Antibody variants against L-dopachrome isomerase

The target is L-dopachrome isomerase from Selaginella moellendorffii: MPTLNISTNVPLDGVSTSDILKDASRTVARVLGKPESYVMIIINGAVPISFGGSEEPAAYGELVSIGAISPDSNKKLSKAIAELLQSKLAVPPNRFYIKFYDVKGSNFGWNGSTF

The starting antibody Fv, with its heavy (HC) and light (LC) chains each numbered sequentially, is: VH: QVQLQETGGGLVQPGGSMKISCVTSGFDFSKAFMSWVRQSPGKGLEWVAEIVKLISEITTYYAPSVKGRFTVSRDDSQNMVYLQMNNLRAEDTGIYYCAQLNDKILTFDYWGQGTTVTVSS VL: DIVLTQTPLTLPVSPGQRATISCRASQSITDDFIIFLNWYQQKPGQPPKLLVHAGSKLASGVPARFSGSGSGTDFTLTIHPVEPEDFATYYCQQNYKGRVTFGGGTKLEIK

Here is the predicted structure of the unmutated complex.
Amino acid sequence: MPTLNISTNVPLDGVSTSDILKDASRTVARVLGKPESYVMIIINGAVPISFGGSEEPAAYGELVSIGAISPDSNKKLSKAIAELLQSKLAVPPNRFYIKFYDVKGSNFGWNGSTF
Amino acid sequence: QVQLQETGGGLVQPGGSMKISCVTSGFDFSKAFMSWVRQSPGKGLEWVAEIVKLISEITTYYAPSVKGRFTVSRDDSQNMVYLQMNNLRAEDTGIYYCAQLNDKILTFDYWGQGTTVTVSS
Amino acid sequence: DIVLTQTPLTLPVSPGQRATISCRASQSITDDFIIFLNWYQQKPGQPPKLLVHAGSKLASGVPARFSGSGSGTDFTLTIHPVEPEDFATYYCQQNYKGRVTFGGGTKLEIK
């Protein structure tokens, strides 16, 4: 049920998105203490983004989870995902925002029902 | 075929040090969650430590009973996991297993045969 | 850390009977839908072998005579019918919030 959705203005042509998806998935699972089999990672490339009036490489992420959201886990994930995007997409950490959402199971659908 | 083999166990005096090793094969070690789990005759199974490389950073975790005394490390070029054990106590006596965590479902799927560490005068 | 208490410590049963092994956690290890409780079987001279994960899901190759149930703090492993090869020690294990602990074990013995 943890879902990380990332948008970036960096084109993904020629990028190993499989590596990004795998690394993000394992990291989100471990930091949140959840089985990776419940983790979803979405990455959207070539999205128009302006940050500080500049179109230089930037990204925005949202992480939705049923529980496991805390100041400590948020710091760890913010650092880890920023490092991943810098390494794989050359997005500077100071041009990356990520927001964390703690949701109820009843507000999260899966398998034709809710959690 | 997944194989895990521990070596380096033996007799050590209280307060002493020992390093044990686990050689692995048959899986992508660079992505693996590796753990040390020990078993004593009276206490059963006790998780000791975990090591994994997440993104580009080595991450380690320790049980409270060993934190500050034990250090887990890895050598990806040799597919090896190590456990450095310092300031050993009688309660550290046991069989030390190397185990691989399946992080998809949070289960220990593969275990070595273990190496025995005995802390005794 | 979360303490897992298994009862009984020793369980004598005859082949063909039902064996019921209990595991109680010192705090809830269920997080809405996720159950962070596994069961392992260990025979002498061997490492543990996974039987059940997520409270009730059988590992590959495990016979249907094994079943797991429970949630929150109270969990049960049931073996019915007990076969001669099932005499072994059984451990519950939790990994709630990334911290692993094991129960003390239950030895299933021939009656």
């Amino acid at each position: 049920m943890p879902t990380l959705n990332i948008s970036t203005n960096v084109p993904l042509d020629g990028v190993s998105t499989s590596d990004i998806l795998k690394d993000a998935s394992r990291t989100v699972a471990r930091v949140l203490g959840k089985p990776e089999s419940y983790v979803m990672i979405i990455i959207n490339g070539a999205v128009p983004i302006s940050f500080g009036g500049s179109e230089e490489p930037a990204a925005y992420g949202e992480l939705v989870s049923i529980g496991a959201i805390s100041p400590d886990s948020n710091k760890k994930l913010s650092k880890a995902i920023a490092e991943l995007l810098q390494s794989k997409l050359a997005v500077p950490p100071n041009r990356f925002y990520i927001k964390f959402y703690d949701v109820k199971g009843s507000n999260f659908g899966w398998n034709g029902s809710t959690f | 075929q997944v194989q895990l083999q521990e070596t380096g166990g033996g007799l050590v005096q209280p307060g002493g040090s020992m390093k044990i090793s686990c050689v692995t094969s048959g899986f992508d070690f660079s992505k693996a969650f590796m753990s040390w789990v020990r078993q004593s005759p009276g206490k059963g199974l006790e998780w000791v430590a975990e090591i994994v490389k997440l993104i580009s950073e080595i991450t380690t975790y320790y049980a409270p009973s060993v934190k500050g005394r034990f250090t887990v490390s890895r050598d990806d070029s040799q597919n090896m996991v190590y456990l450095q054990m310092n300031n050993l106590r009688a309660e550290d006596t046991g069989i030390y297993y190397c185990a691989q965590l399946n992080d998809k479902i949070l289960t220990f799927d593969y275990w070595g045969q273990g190496t025995t560490v005995t802390v005794s005068s | 850390d979360i303490v897992l208490t298994q009862t009984p410590l020793t369980l004598p049963v005859s082949p063909g009977q039902r064996a019921t092994i209990s595991c109680r956690a010192s705090q809830s290890i269920t997080d809405d839908f996720i159950i962070f409780l596994n069961w392992y079987q260990q025979k002498p001279g061997q490492p543990p072998k996974l039987l059940v994960h997520a409270g009730s899901k059988l590992a590959s190759g495990v016979p249907a005579r094994f079943s797991g149930s429970g949630s929150g703090t109270d969990f049960t492993l049931t073996i019915h019918p007990v076969e001669p090869e099932d005499f072994a020690t059984y451990y519950c294990q939790q990994n709630y919030k990334g911290r692993v602990t094991f129960g003390g074990g239950t030895k299933l013995e021939i009656k």

All structures and effects here are computed rather than measured, with each effect drawn from a comparison of predicted interfaces.

What happens when the starting design receives HC p.Lys104Pro in CDR-H3 and LC p.Phe33Glu in CDR-L1? Computed binding goes down sharply, and the start remains the working design. HC Lys104 forms a salt bridge with target Glu36 and backbone hydrogen bonds with target Ser37, while LC Phe33 rests against target Tyr38 and Phe115. The variant cannot be placed reliably, so its contacts are unknown. Proline may disrupt the backbone pairing, and glutamate may suit the aromatic patch poorly.

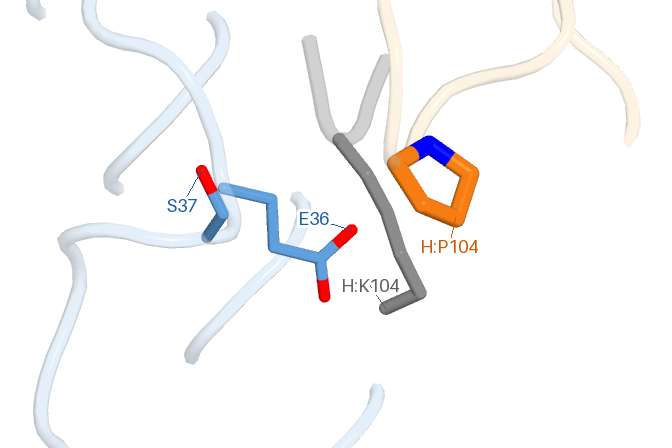
HC p.Lys104Pro beside target Glu36 and Ser37, with the old side chain gray, the new one orange and target residues blue. Only one of the repeated predictions is pictured each time, with dashes for its possible hydrogen bonds; the text goes by what most predictions agree on, which may be fewer bonds.

How does HC p.Phe33Gln in CDR-H1 fare with HC p.Glu57Tyr in CDR-H2? This variant is expected to be a weaker binder and is dropped. HC Phe33 lies against target Arg30, which glutamine only grazes. HC Tyr57 touches target Lys79 and Glu83 but gives up the salt bridge to Lys79. Target Arg30 gains hydrogen bonds, yet loses its salt bridge with HC Glu50 and its contact with HC Tyr61. The lost charge pairs and aromatic packing probably outweigh the gains.

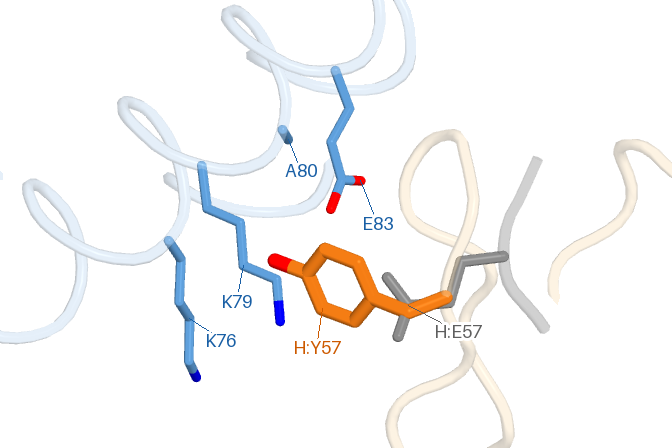
HC p.Glu57Tyr with target Lys76, Lys79, Ala80 and Glu83.

What follows from HC p.Lys104Arg with LC p.Phe33Ser? Computed binding is essentially unchanged, and neither mutation is kept. Arginine preserves the salt bridge to target Glu36 and the hydrogen bonds to target Ser37. LC Ser33 still reaches target Phe115, though no longer Tyr38, and HC Lys31 loses its salt bridge to target Asp23. An aromatic ring at LC 33 appears dispensable, at least in this pairing.

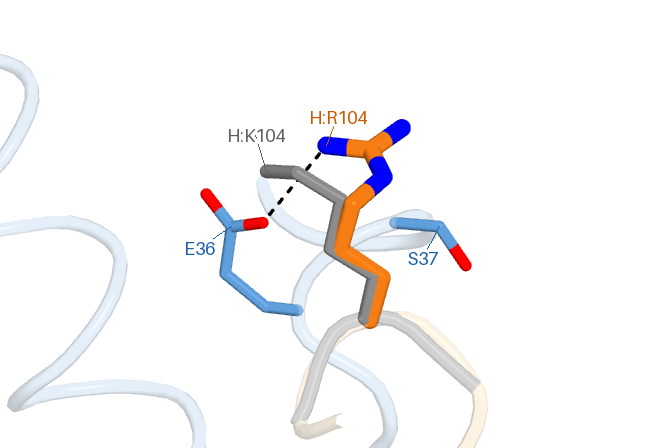
HC p.Lys104Arg with target Glu36 and Ser37.

What is the effect of removing a carbon from each of two side chains, through HC p.Ala32Gly and LC p.Ile34Val? The pair is predicted to weaken binding and is set aside. HC Ala32 only brushes target Arg26, and glycine makes no lasting contact. LC Ile34 spans target Met1, Lys34, Pro35 and Tyr38, whereas valine reaches just Pro35 and Tyr38. Reduced packing there, or a looser CDR-H1 with glycine, could explain the decline.

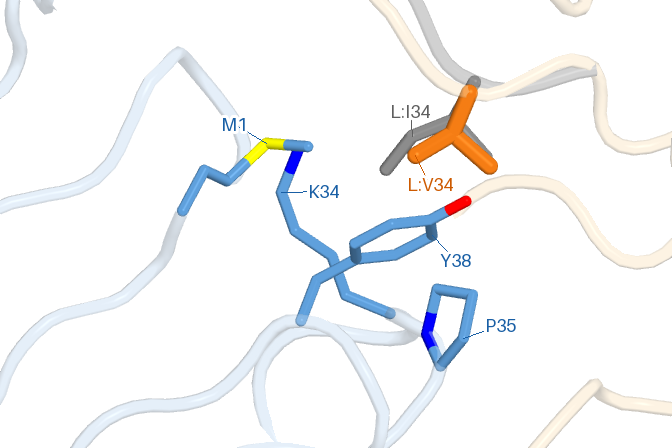
LC p.Ile34Val with target Met1, Lys34, Pro35 and Tyr38.

Where do HC p.Lys104Phe and LC p.Asp32Asn lead? The variant is superior by the score and becomes the working design. HC Phe104 trades the salt bridge for packing against target Glu36 and Ser37, and the hydrogen bonds to Ser37 survive. LC Asn32 sits more loosely against target Ile66 than aspartate does. Target Arg26 gains a hydrogen bond from HC Lys53 and loses its salt bridge with HC Asp103. Either mutation may be responsible, but HC 104 evidently can do without a positive charge.

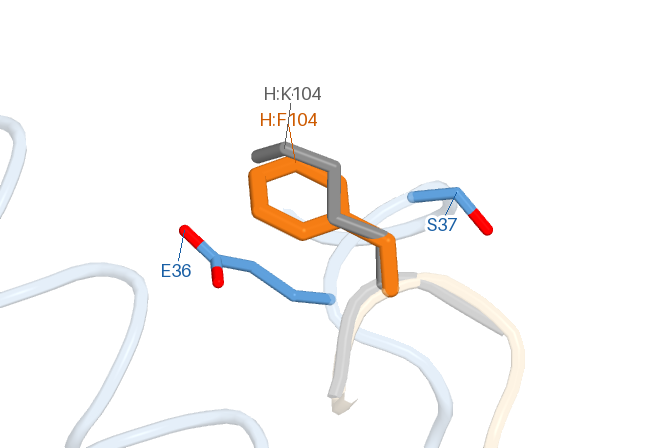
HC p.Lys104Phe with target Glu36 and Ser37.

What do HC p.Glu57Lys and HC p.Phe104Pro do to this design? It is expected to be a far weaker binder, with no dependable placement on the target, so both are discarded. Lysine would remove the like-charge pairing of HC Glu57 with target Glu83, but could repel target Lys79. Proline at HC 104 again accompanies a collapse, which suggests that pairing with target Ser37 needs the backbone NH or shape that proline takes away.

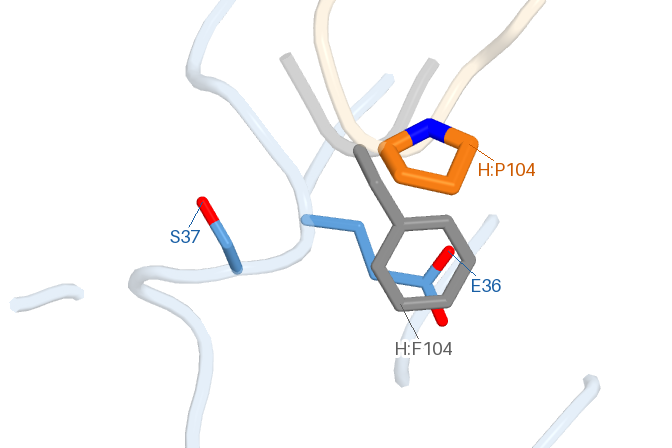
HC p.Phe104Pro with target Glu36 and Ser37.

How does the design respond to HC p.Val52Pro in CDR-H2 and LC p.Gly98Gln in CDR-L3? By the score it is about level, and the working design stands. Both original residues make only glancing contacts. HC Pro52 loses touch with target Arg26, while LC Gln98 hydrogen bonds to the backbone of target Arg30 and Val31 and meets Gly33. CDR-H2 adds some packing, but HC Lys31 loses its salt bridge to target Asp23 and its packing against Arg26. Gains and losses seem to cancel.

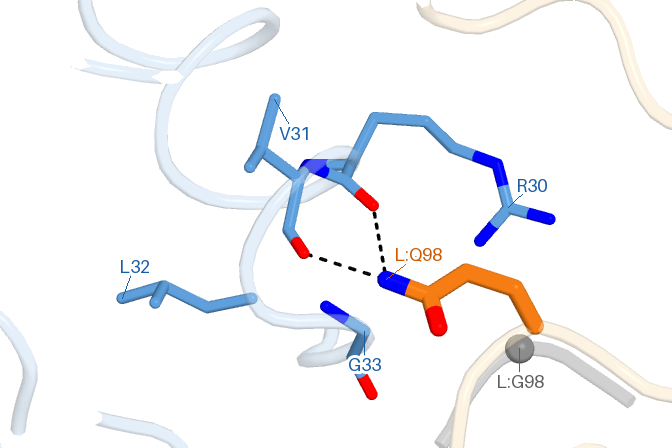
LC p.Gly98Gln with target Arg30, Val31, Leu32 and Gly33.

What comes of LC p.Ile29Val and LC p.Phe36Tyr, both in CDR-L1? Computed binding goes up, and both are carried forward. Neither residue at LC 29 holds a contact with the target, and LC Tyr36 lies against target Pro35 just as phenylalanine does. Aromatic rings generally stack well on proline, but these unchanged contacts do not explain the gain.

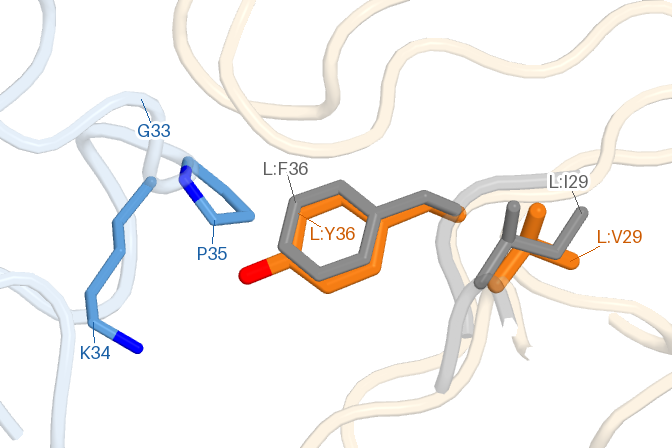
LC p.Phe36Tyr and LC p.Ile29Val with target Gly33, Lys34 and Pro35.

How do HC p.Lys53Tyr and LC p.Tyr36Trp compare with that design? They are predicted to weaken binding greatly and are not kept. HC 53 retains its hydrogen bond to target Arg26, which uses the binder's backbone. LC Trp36 still meets target Pro35, but LC Ile34 loses its contact with that proline. The larger ring may crowd its neighbor, although the HC mutation could also contribute.

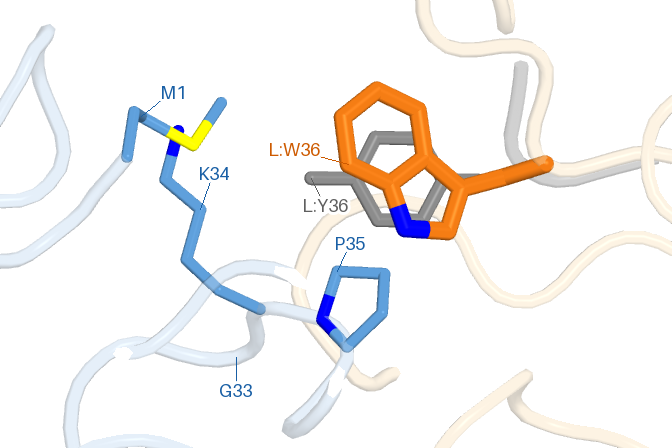
LC p.Tyr36Trp with target Met1, Gly33, Lys34 and Pro35.

What if LC p.Tyr36Trp is paired with LC p.Phe33Val instead? The variant is far inferior by the score, leaving the working design in place. LC Val33 adds target Tyr38 and Trp110 to the existing Phe115 contact, and LC Trp36 reaches target Lys34 as well as Pro35. However, LC Asp31 loses its salt bridge to target Lys34. Tryptophan is common to both large declines and is the likely cause, despite the added contacts here.

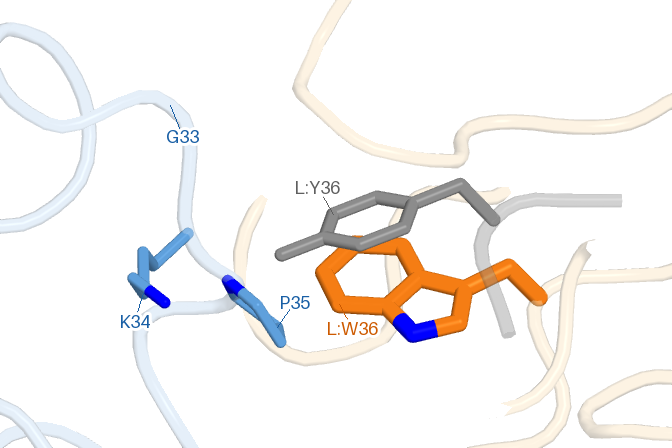
LC p.Tyr36Trp with target Gly33, Lys34 and Pro35.

What results from the hydrophobic swaps HC p.Phe33Met and HC p.Ile55Leu? Computed binding falls a long way, and both are dropped. Methionine merely skims target Arg26 and Arg30. HC Ile55 bridges two target helices through Thr27, Ala80 and Leu84, whereas leucine keeps Ala80 and shifts toward Asp23. The salt bridge from HC Glu57 to target Lys79 also disappears, as does the packing of HC Tyr61 on target Arg30. Shape probably matters here as well as hydrophobicity.

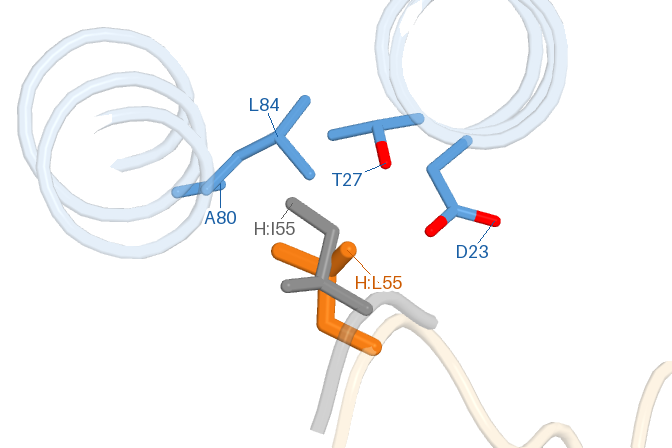
HC p.Ile55Leu with target Asp23, Thr27, Ala80 and Leu84.

What about LC p.Ile34Leu together with LC p.Tyr36Gln? A weaker binder is expected, so the working design is unchanged. Leucine keeps the contacts with target Met1, Pro35 and Tyr38. Glutamine hydrogen bonds to the backbone of target Gly33 but leaves Pro35, suggesting that this bond is a poor substitute for the ring.

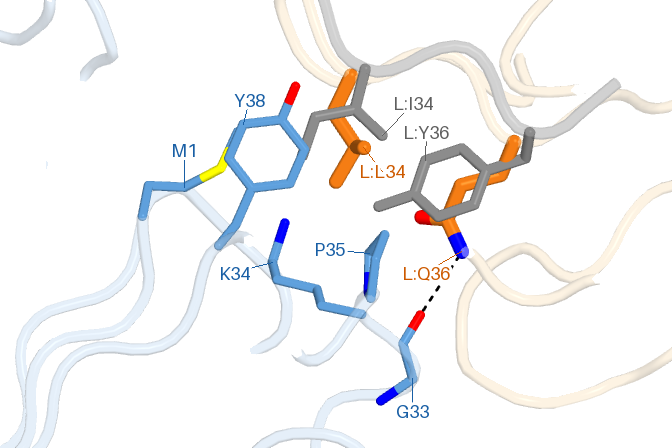
LC p.Ile34Leu and LC p.Tyr36Gln with target Met1, Gly33, Lys34, Pro35 and Tyr38.

How do HC p.Leu54Trp and HC p.Phe104Trp perform? The result is much inferior by the score and is set aside. HC Trp54 adds target Thr27 to the contacts with Arg26 and Arg30, and HC Trp104 reproduces those of phenylalanine. HC Lys31 loses its hydrogen bond to target Arg26. Excess bulk is a possible cause, but the contacts hardly account for so large a drop.

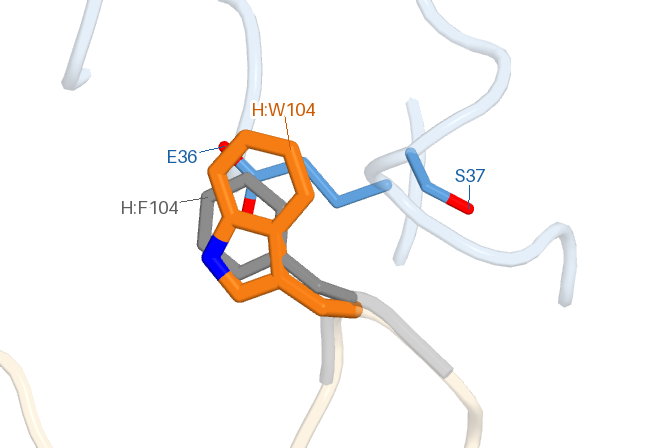
HC p.Phe104Trp with target Glu36 and Ser37.

What is the outcome of HC p.Ile105Gly with LC p.Tyr36Arg? Computed binding drops steeply, no trustworthy complex emerges, and neither is retained. Both original residues border target Pro35, HC Ile105 only lightly. Glycine may loosen CDR-H3, while arginine replaces a ring with a positive charge near target Lys34.

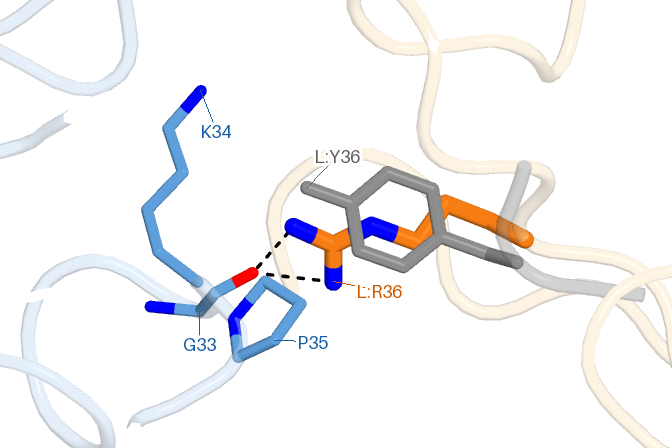
LC p.Tyr36Arg with target Gly33, Lys34 and Pro35.

What do HC p.Asp103Ser and LC p.Phe33Lys bring? They are predicted to strengthen binding, and the variant becomes the working design. HC Asp103 holds a negative charge close to target Glu36. Serine keeps the backbone pairing and replaces that repulsion with a hydrogen bond. LC Lys33 stays against target Phe115 and hydrogen bonds to the backbone of Thr114, although LC Asp31 loses its salt bridge to target Lys34. Either mutation could supply the gain.

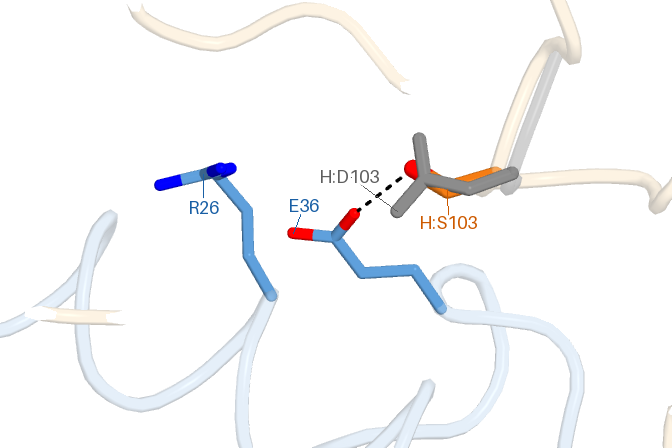
HC p.Asp103Ser with target Arg26 and Glu36.

This design is the best overall, with a confidently modelled interface and much stronger predicted binding than the start. It carries HC p.Asp103Ser and p.Lys104Phe, with LC p.Ile29Val, p.Asp32Asn, p.Phe33Lys and p.Phe36Tyr.

Its sequence is: VH: QVQLQETGGGLVQPGGSMKISCVTSGFDFSKAFMSWVRQSPGKGLEWVAEIVKLISEITTYYAPSVKGRFTVSRDDSQNMVYLQMNNLRAEDTGIYYCAQLNSFILTFDYWGQGTTVTVSS VL: DIVLTQTPLTLPVSPGQRATISCRASQSVTDNKIIYLNWYQQKPGQPPKLLVHAGSKLASGVPARFSGSGSGTDFTLTIHPVEPEDFATYYCQQNYKGRVTFGGGTKLEIK

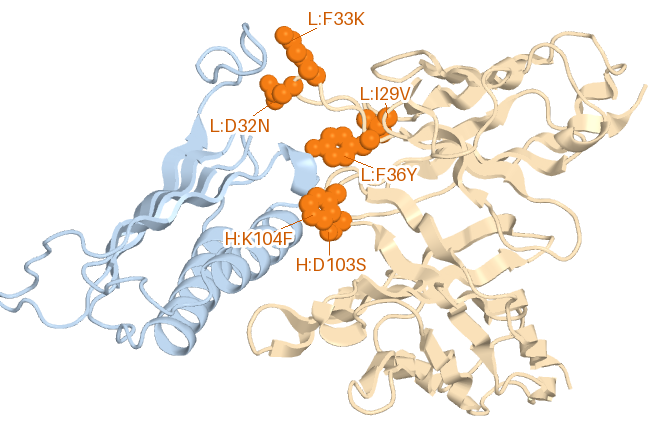
The final complex, with the target pale blue, the binder pale orange and the side chains that differ from the start as orange spheres.

What does this target want from a binder? Since every mutation comes with a partner, individual preferences are inferences. Around target Arg26 and Arg30, the predictions favor aromatic packing from HC Phe33 and Tyr61, a modest hydrophobe at HC 54 and an acid at HC 50. They favor isoleucine at HC 55 between the helices and glutamate at HC 57 facing target Lys79. Target Glu36 and Ser37 suit backbone pairing with CDR-H3, with a small neutral polar residue at HC 103 and phenylalanine at HC 104. Target Pro35 suits isoleucine at LC 34 and tyrosine at LC 36, while lysine fits at LC 33 beside target Thr114 and Phe115.

The predictions disfavor proline at HC 104 and tryptophan, glutamine or arginine at LC 36. They also argue for caution about removing the ring at HC 33, shortening LC Ile34, placing glycine at HC 32 or 105, or putting tryptophan at HC 54 or 104.